Editing a Minibinder Against a DUF5791 Family Protein

The surface this binder covers is mostly one helix of the target, a DUF5791 family protein from Halorubellus, together with nearby loops. Acidic side chains lie toward one end of that helix, and leucines, methionine and threonines toward the other. The binder has 63 residues and meets this surface with its third and fourth helices.

Target sequence: MFHDQRHDVDGLSVDDLRAEYAQDLAAVVESHGVDAVVDATGLDRDAVERLADADLPEGLSLADAAAVLSLKDGVADPDTVVEIACDHLLLGMTTGVMDVDAVESDLAIELDAKEVQQKIERRAPMSFDEYVHIQHVIASRQR

Starting binder: MDVLEIIERLPDDGEIVRFLRRLSPDEMDELIRELRELADRADKSEYPAVRRFIRTVHRFRLS

Modelled complex:
Amino acid sequence: MFHDQRHDVDGLSVDDLRAEYAQDLAAVVESHGVDAVVDATGLDRDAVERLADADLPEGLSLADAAAVLSLKDGVADPDTVVEIACDHLLLGMTTGVMDVDAVESDLAIELDAKEVQQKIERRAPMSFDEYVHIQHVIASRQR
Amino acid sequence: MDVLEIIERLPDDGEIVRFLRRLSPDEMDELIRELRELADRADKSEYPAVRRFIRTVHRFRLS
């Protein structure tokens, strides 16, 4: 799952963490083949080809990344992968006694606290880049 | 503690909050650690109840 990557991001930038996720998604695409991934996920072929090169498409949603990851053996269906990812963000906040205002204050991207809350609660869609940034903030605080 | 058994026995937020109020700080830390391990599992049939419990624990800890 996405949360298995790092609850400990010691020494990693956001760009480093993003690259690790891109490599994981690329491995899935490489093991199944571009055609099979397009057929299974419904993503644009150009997007899947970029994922195969470990190059995350701009605007990739967390849901679309989850659909790709779900092709990996032992990984839950895409909706469950998203649920687990968001719940691990919340568990990280719970561990660090962080509210959404604390997350917002450390984010390098423009999301206000209400948007962070809505996305973690899955009341608004989250992009994959937003997920990486939010996870990095939360995990950086838990050391 | 068997966190999944606890979750299955506590069907609503009121019962969850009453349970959480009885925990010592050490028991709360252990609960959160076990919730993180539980949330790693991909067993779809158990996840909705786990999700509700996690949200309630978070709200309780911040309140």
């Amino acid at each position: 799952m996405f949360h298995d990557q790092r609850h400990d991001v010691d020494g990693l930038s956001v760009d480093d963490l993003r690259a690790e996720y891109a490599q994981d998604l690329a491995a899935v695409v490489e093991s199944h083949g571009v055609d099979a991934v397009v057929d299974a996920t419904g993503l644009d072929r150009d997007a899947v080809e970029r994922l195969a090169d470990a190059d995350l498409p701009e605007g990739l949603s967390l849901a679309d990344a989850a659909a790709v990851l779900s092709l990996k053996d032992g990984v839950a269906d895409p909706d469950t992968v998203v649920e687990i990812a968001c719940d691990h963000l919340l568990l990280g906040m719970t561990t660090g006694v962080m509210d959404v205002d604390a997350v917002e204050s450390d984010l390098a991207i423009e999301l206000d606290a209400k948007e962070v809350q809505q996305k973690i609660e899955r009341r608004a869609p989250m992009s994959f880049d937003e997920y990486v940034h939010i996870q990095h903030v939360i995990a950086s605080r838990q050391r | 503690m068997d966190v999944l058994e606890i979750i299955e026995r506590l069907p609503d937020d009121g019962e969850i909050v009453r349970f959480l109020r009885r925990l010592s700080p050490d028991e709360m830390d252990e609960l959160i650690r076990e919730l993180r391990e539980l949330a790693d599992r991909a067993d779809k049939s158990e996840y909705p109840a786990v999700r509700r419990f996690i949200r309630t624990v978070h709200r309780f800890r911040l309140s």

Every structure described here is computed, and every gain, loss or lack of change is likewise an estimate rather than a measurement. Each variant makes one edit to the running best, initially the starting binder, and is compared with it.

What happens if binder Ala39, which rests against target His88 from the third helix, changes to Leu? The edit is predicted to be strongly advantageous, and this variant becomes the running best. Leu39 keeps His88 and also reaches target Ile84 and Asp87, so the longer side chain probably fills space that alanine leaves empty.

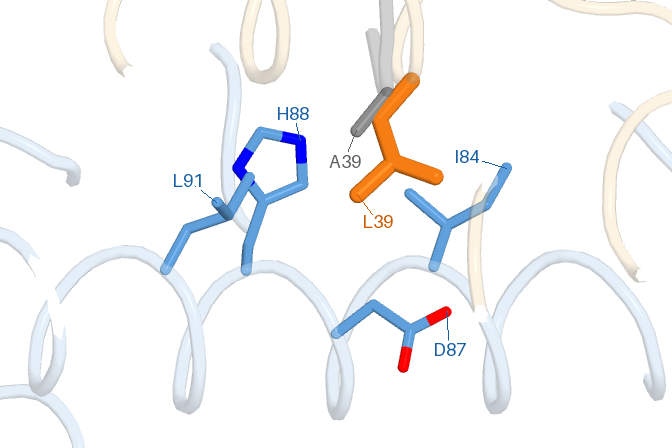
Binder Ala39 to Leu, with the old side chain in gray, the new one in orange, and target Ile84, Asp87, His88 and Leu91 in blue. Only one of the repeated predictions is pictured each time, with dashes for its possible hydrogen bonds; a bond that most other predictions lack is treated as absent in the text.

On the fourth helix, binder Arg51 forms salt bridges with target Glu83 and Asp87, close to the like charge of target Arg122. How does Arg51 to Lys fare? It is predicted to be tolerated, without gain, so arginine stays. Lysine lies against Asp87 but loses the salt bridges, which suggests that they contribute little on balance.

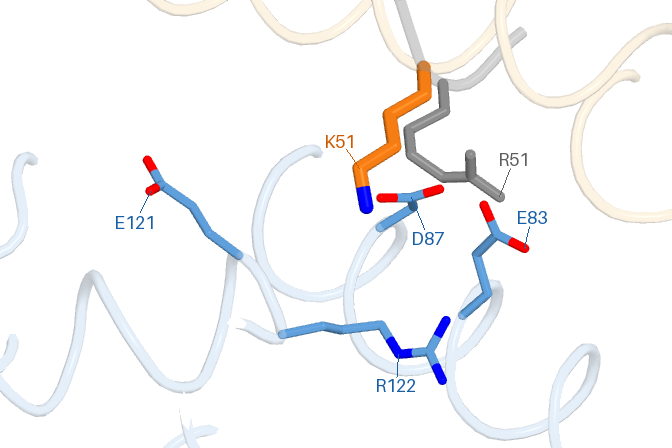
Binder Arg51 to Lys, with target Glu83, Asp87 and Arg122.

What about the reverse exchange, Lys44 to Arg, where the binder's fourth helix pairs with target Asp77? The calculation has no real preference, and Lys44 remains. Arginine preserves the salt bridge and adds packing and a hydrogen bond with target Thr80. A new polar contact may only repay the cost of displacing water.

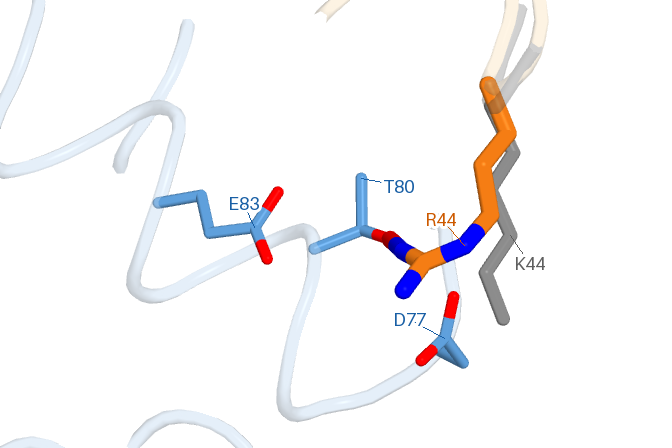
Binder Lys44 to Arg, near target Asp77, Thr80 and Glu83.

Binder Arg36, on the third helix, lies against target His88 and Leu91 and hydrogen-bonds to Thr95. What follows from Arg36 to Trp? This variant is favored by the calculation and takes over as the running best. Tryptophan keeps those contacts and extends to target Arg6 and Gly92. Its broad ring plausibly suits the surface over glycine, which has no side chain in the way. Other packing adjusts too: binder Leu39 trades target Ile84 for Leu91, and binder Ile32 moves from target Thr94 to Thr95.

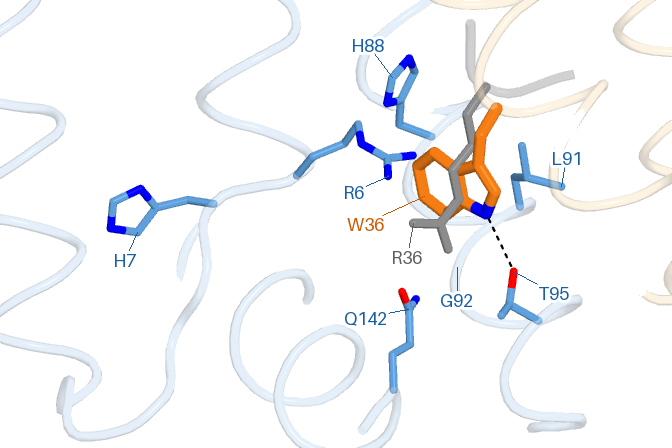
Binder Arg36 to Trp, with target Arg6, His88, Leu91, Gly92 and Thr95.

In the fourth helix, binder His58 touches target Leu90, Met93 and Thr94 and hydrogen-bonds to the backbone of Met98. What does His58 to Tyr do? It is predicted to be damaging and is set aside. Tyrosine makes the same contacts, but binder Val57 loses target Thr94, and binder Arg61 loses its bond to the target Thr95 backbone. The larger ring may fit only at its neighbors' expense.

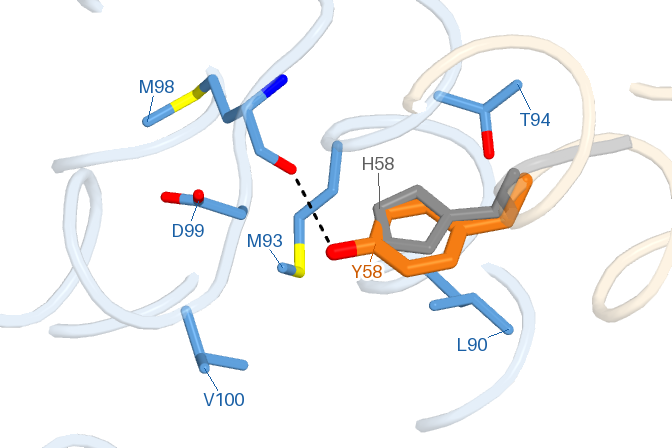
Binder His58 to Tyr, with target Leu90, Met93, Thr94 and Met98.

Binder Trp36 covers target Arg6, His88, Leu91 and Gly92 and bonds to Thr95. How does the interface respond to Trp36 to Asp? The edit is heavily disfavored by the calculation, so tryptophan stays. Aspartate hydrogen-bonds to His88 and touches Leu91 but gives up the rest. Lost coverage and a charge placed beside a leucine are both likely costs.

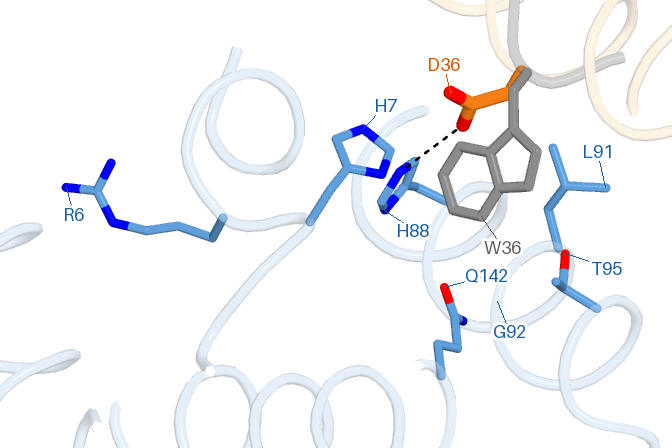
Binder Trp36 to Asp, with target Arg6, His88, Leu91, Gly92 and Thr95.

And Trp36 to His, which offers that same target patch a different ring? This is predicted to be damaging, though less so than aspartate, and is not kept. Histidine meets target His7, His88 and Leu91 and hydrogen-bonds to His88, but misses Gly92 and Thr95. The extent of the ring appears to matter, beyond simply being aromatic.

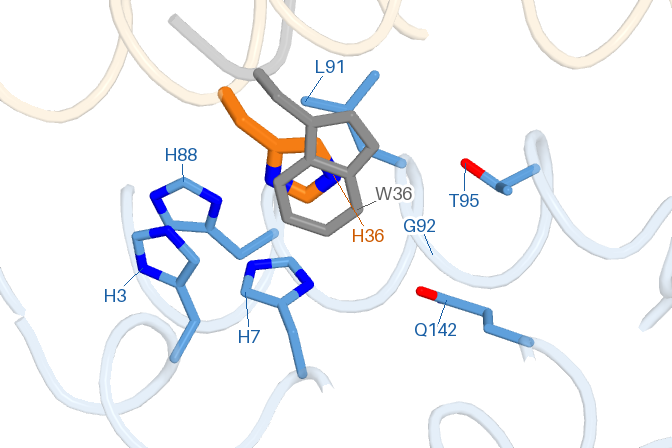
Binder Trp36 to His, with target His7, His88, Leu91, Gly92 and Thr95.

Binder Leu39 now sits against target Asp87, His88 and Leu91. What comes of moving its branch point with Leu39 to Ile? The edit is predicted to be tolerated, leaving the running best as it is. Isoleucine holds Asp87 and His88 while releasing Leu91, so that particular contact seems dispensable.

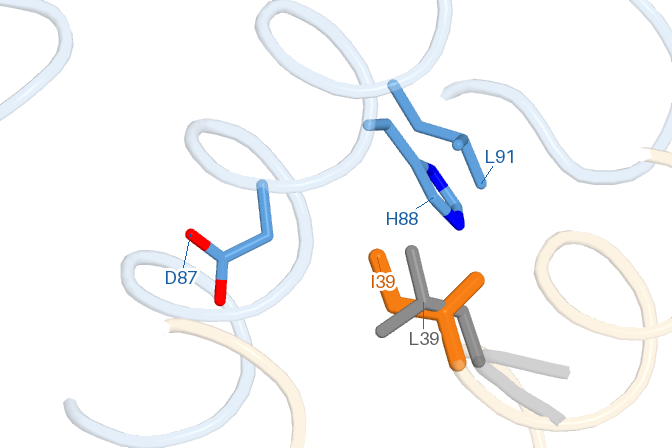
Binder Leu39 to Ile, beside target Asp87, His88 and Leu91.

Near the end of the fourth helix, binder Arg61 hydrogen-bonds to the backbone of target Thr94 and Thr95 and leans on Thr94 and Val97. What is the effect of Arg61 to Glu? It is predicted to be severely damaging, and arginine is retained. Glutamate keeps only the packing against Thr94. The likely reason is that arginine can donate hydrogen bonds to backbone carbonyl oxygens, whereas a shorter, negatively charged side chain cannot.

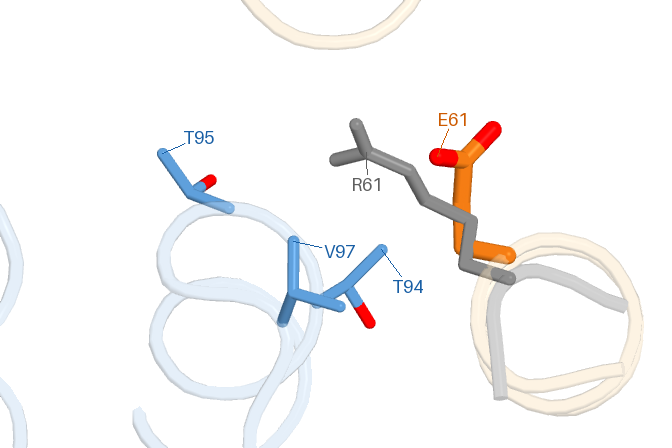
Binder Arg61 to Glu, with target Thr94, Thr95 and Val97.

Consider binder His58 again, set against target Leu90, Met93 and Thr94 and bonded to the Met98 backbone. Where does His58 to Leu lead? The calculation treats it as about neutral, and histidine stays. Leucine retains Met93 and Thr94 without Leu90 or the hydrogen bond. That bond is apparently not essential, perhaps because leucine is easier to bury.

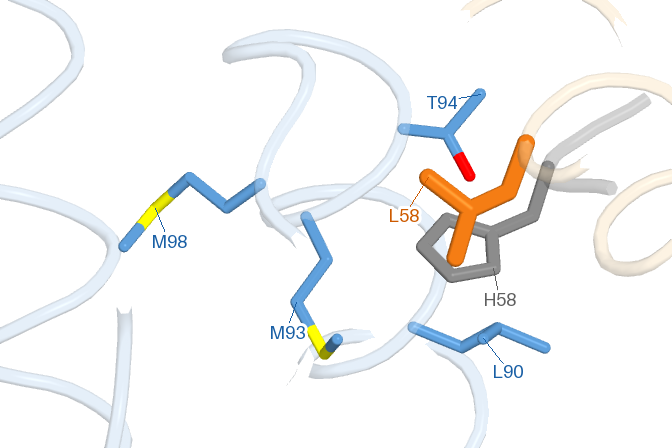
Binder His58 to Leu, with target Leu90, Met93, Thr94 and Met98.

Starting from those same histidine contacts, what should we expect of His58 to Ile? This variant is strongly disfavored by the calculation and is dropped. The binder shifts on the target, placing Ile58 against target Asp87, Leu90 and Leu91, while binder Ile32 and Leu35 lose target Thr95 and Leu91, respectively. Unlike leucine, isoleucine branches right beside the backbone, a shape that may not fit the original arrangement.

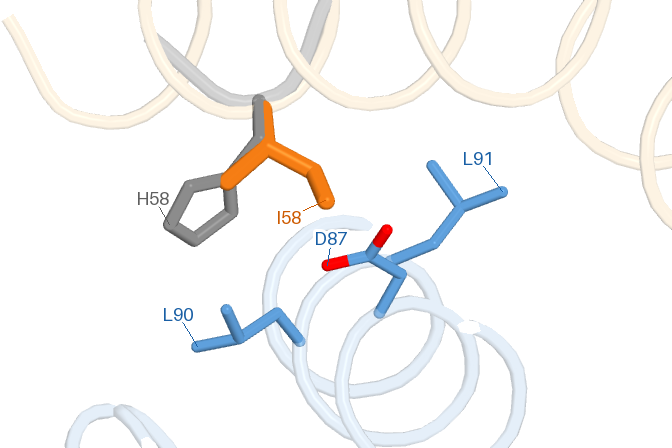
Binder His58 to Ile, with the old binder overlaid on the new pose beside target Asp87, Leu90 and Leu91.

Binder Leu62, at the tip of the fourth helix, rests on the target loop at Val97, Met98 and Asp99. How does Leu62 to Tyr turn out? It is predicted to be very damaging, so leucine remains. Tyrosine keeps that packing and even adds hydrogen bonds to the loop's backbone, but binder Leu39, Val57 and His58 each give up an interaction. Accommodating the ring may disturb the wider fit, although the contacts do not clearly explain so large a loss.

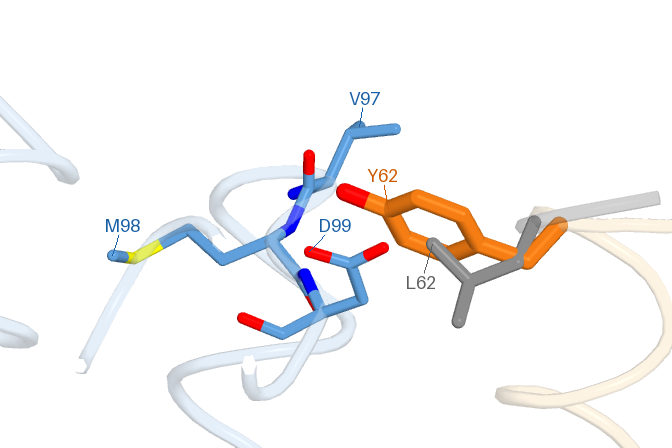
Binder Leu62 to Tyr, with target Val97, Met98 and Asp99.

What if Leu39 to Arg puts a charge where the binder meets target Asp87, His88 and Leu91? The edit is predicted to be tolerated but is not carried forward. Arginine lies along target Ile84, Asp87 and Leu91 and forms a salt bridge with Asp87. Since leucine, isoleucine and arginine fare alike, filling this space probably matters more than the exact chemistry.

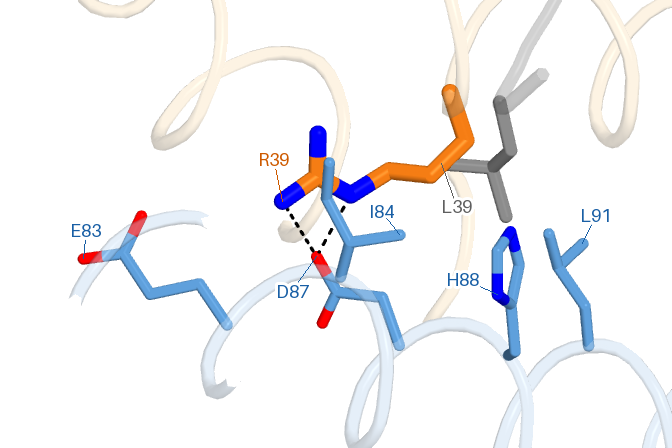
Binder Leu39 to Arg, with target Ile84, Asp87, His88 and Leu91.

Binder Ile32, on the third helix, touches target Thr95. What does Ile32 to Thr bring? It is sharply disfavored by the calculation, and isoleucine is kept. Threonine only grazes target Leu91 and Thr95, and binder Arg61 loses its bond to the Thr95 backbone. The smaller, more polar side chain seems to leave this edge poorly packed.

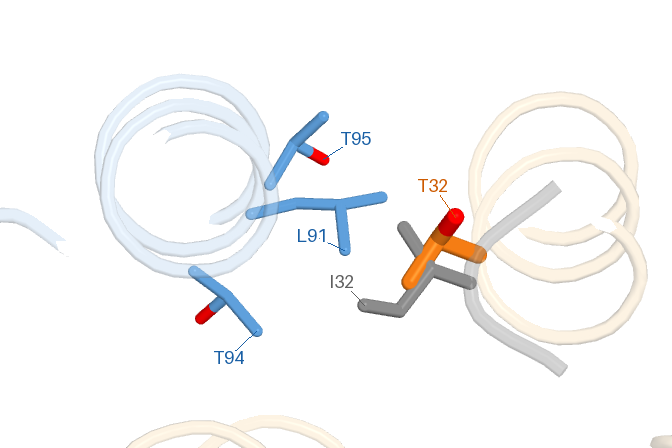
Binder Ile32 to Thr, near target Leu91, Thr94 and Thr95.

From the fourth helix, binder Tyr47 contacts target Thr80 and Ile84. How does Tyr47 to Leu compare? The edit is predicted to be advantageous and joins the running best. Leucine touches just Ile84, so the gain does not come from reaching more of the target. A compact aliphatic side chain may simply sit more comfortably against that isoleucine.

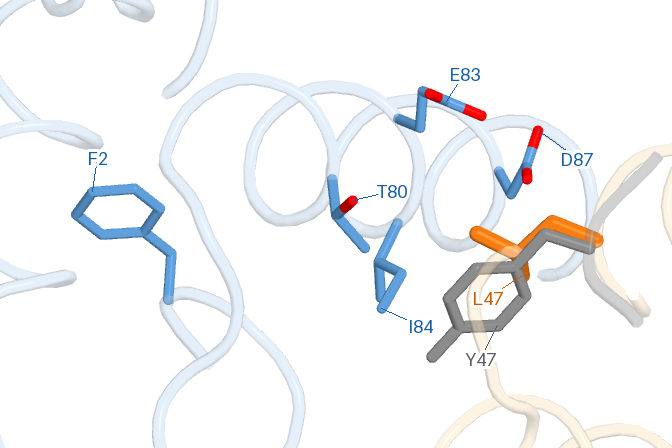
Binder Tyr47 to Leu, with target Thr80, Glu83, Ile84 and Asp87.

Further along that helix, binder Ile54 lies on target Leu90 and Leu91. What changes with Ile54 to Leu? It is neither favored nor disfavored by the calculation, so Ile54 stays. The new side chain keeps both partners and adds target Thr94, and either isomer presumably covers this nonpolar patch well enough.

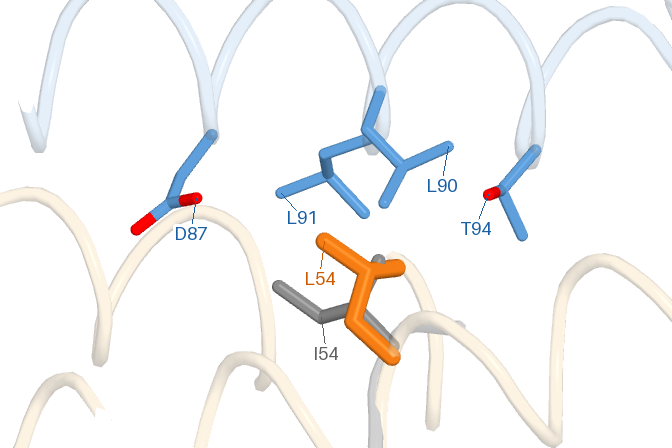
Binder Ile54 to Leu, with target Leu90, Leu91 and Thr94.

With binder Leu47 resting on target Ile84, what is the result of Leu47 to Phe? This variant is disfavored by the calculation, and leucine holds its place. Phenylalanine spreads across target Thr80, Glu83 and Ile84. Both aromatic residues trail leucine here, which points to the ring's bulk or shape, more than tyrosine's hydroxyl, as the likely drawback.

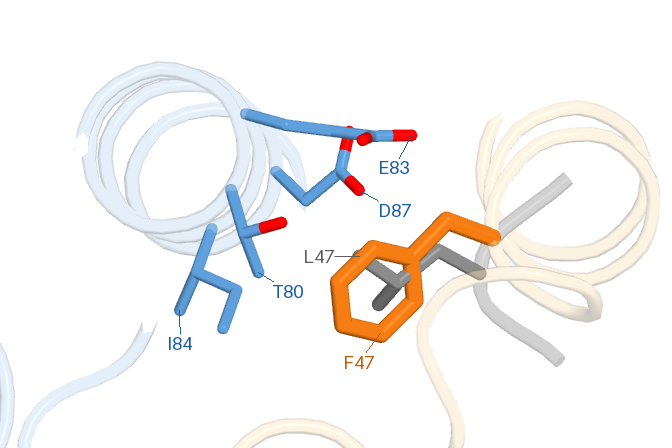
Binder Leu47 to Phe, with target Thr80, Glu83 and Ile84.

Binder Leu35, on the third helix, meets target Leu91. What happens with Leu35 to Tyr? The edit is predicted to be highly damaging and is not adopted. Tyrosine still touches Leu91, so the contacts leave the result unexplained. One possibility is that the site has too little room for a large ring with a polar tip.

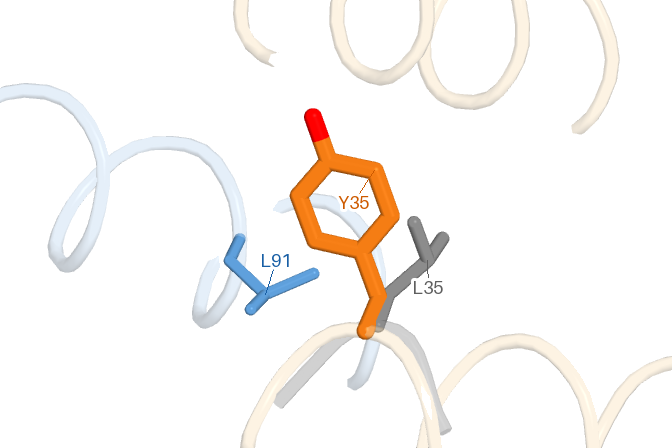
Binder Leu35 to Tyr, beside target Leu91.

The best design overall combines Ala39 to Leu, Arg36 to Trp and Tyr47 to Leu. It is strongly favored by the calculation over the starting binder, and its interface is predicted with confidence.

Final binder: MDVLEIIERLPDDGEIVRFLRRLSPDEMDELIRELWELLDRADKSELPAVRRFIRTVHRFRLS

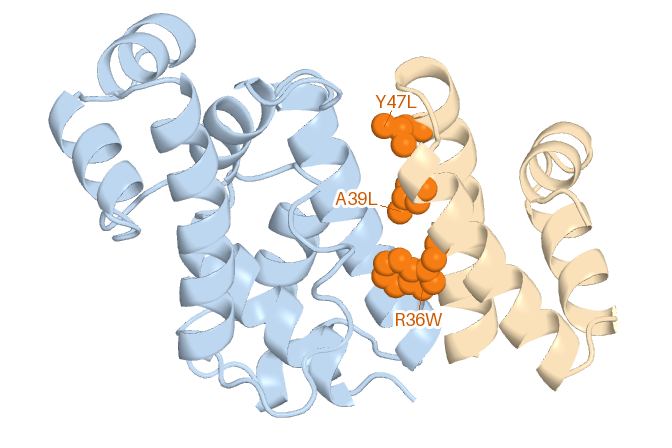
The whole final complex, with the target in pale blue, the binder in pale orange, and binder Trp36, Leu39 and Leu47 as orange spheres.

What, then, does this target want from a binder? The predictions favor well-fitted, largely nonpolar coverage of its helix from Ile84 to Thr95. On the binder's third helix, that means a broad tryptophan at position 36 and something larger than alanine at 39, where leucine, isoleucine and arginine all serve. Ile32 and Leu35 are worth keeping beside them.

On the binder's fourth helix, the predictions favor leucine at 47 and 62, either isoleucine or leucine at 54, histidine or leucine at 58, and arginine at 61 to reach the target's backbone. Lysine and arginine do about equally well at 44 and 51, opposite the target's acidic residues.

The calculations argue against aspartate or histidine at binder position 36, threonine at 32, isoleucine at 58 and glutamate at 61. They also disfavor tyrosine at 35, 47, 58 and 62, and phenylalanine at 47. Among the positions tried, a large ring is predicted to help only at 36, and extra contacts alone are a poor guide to a better design.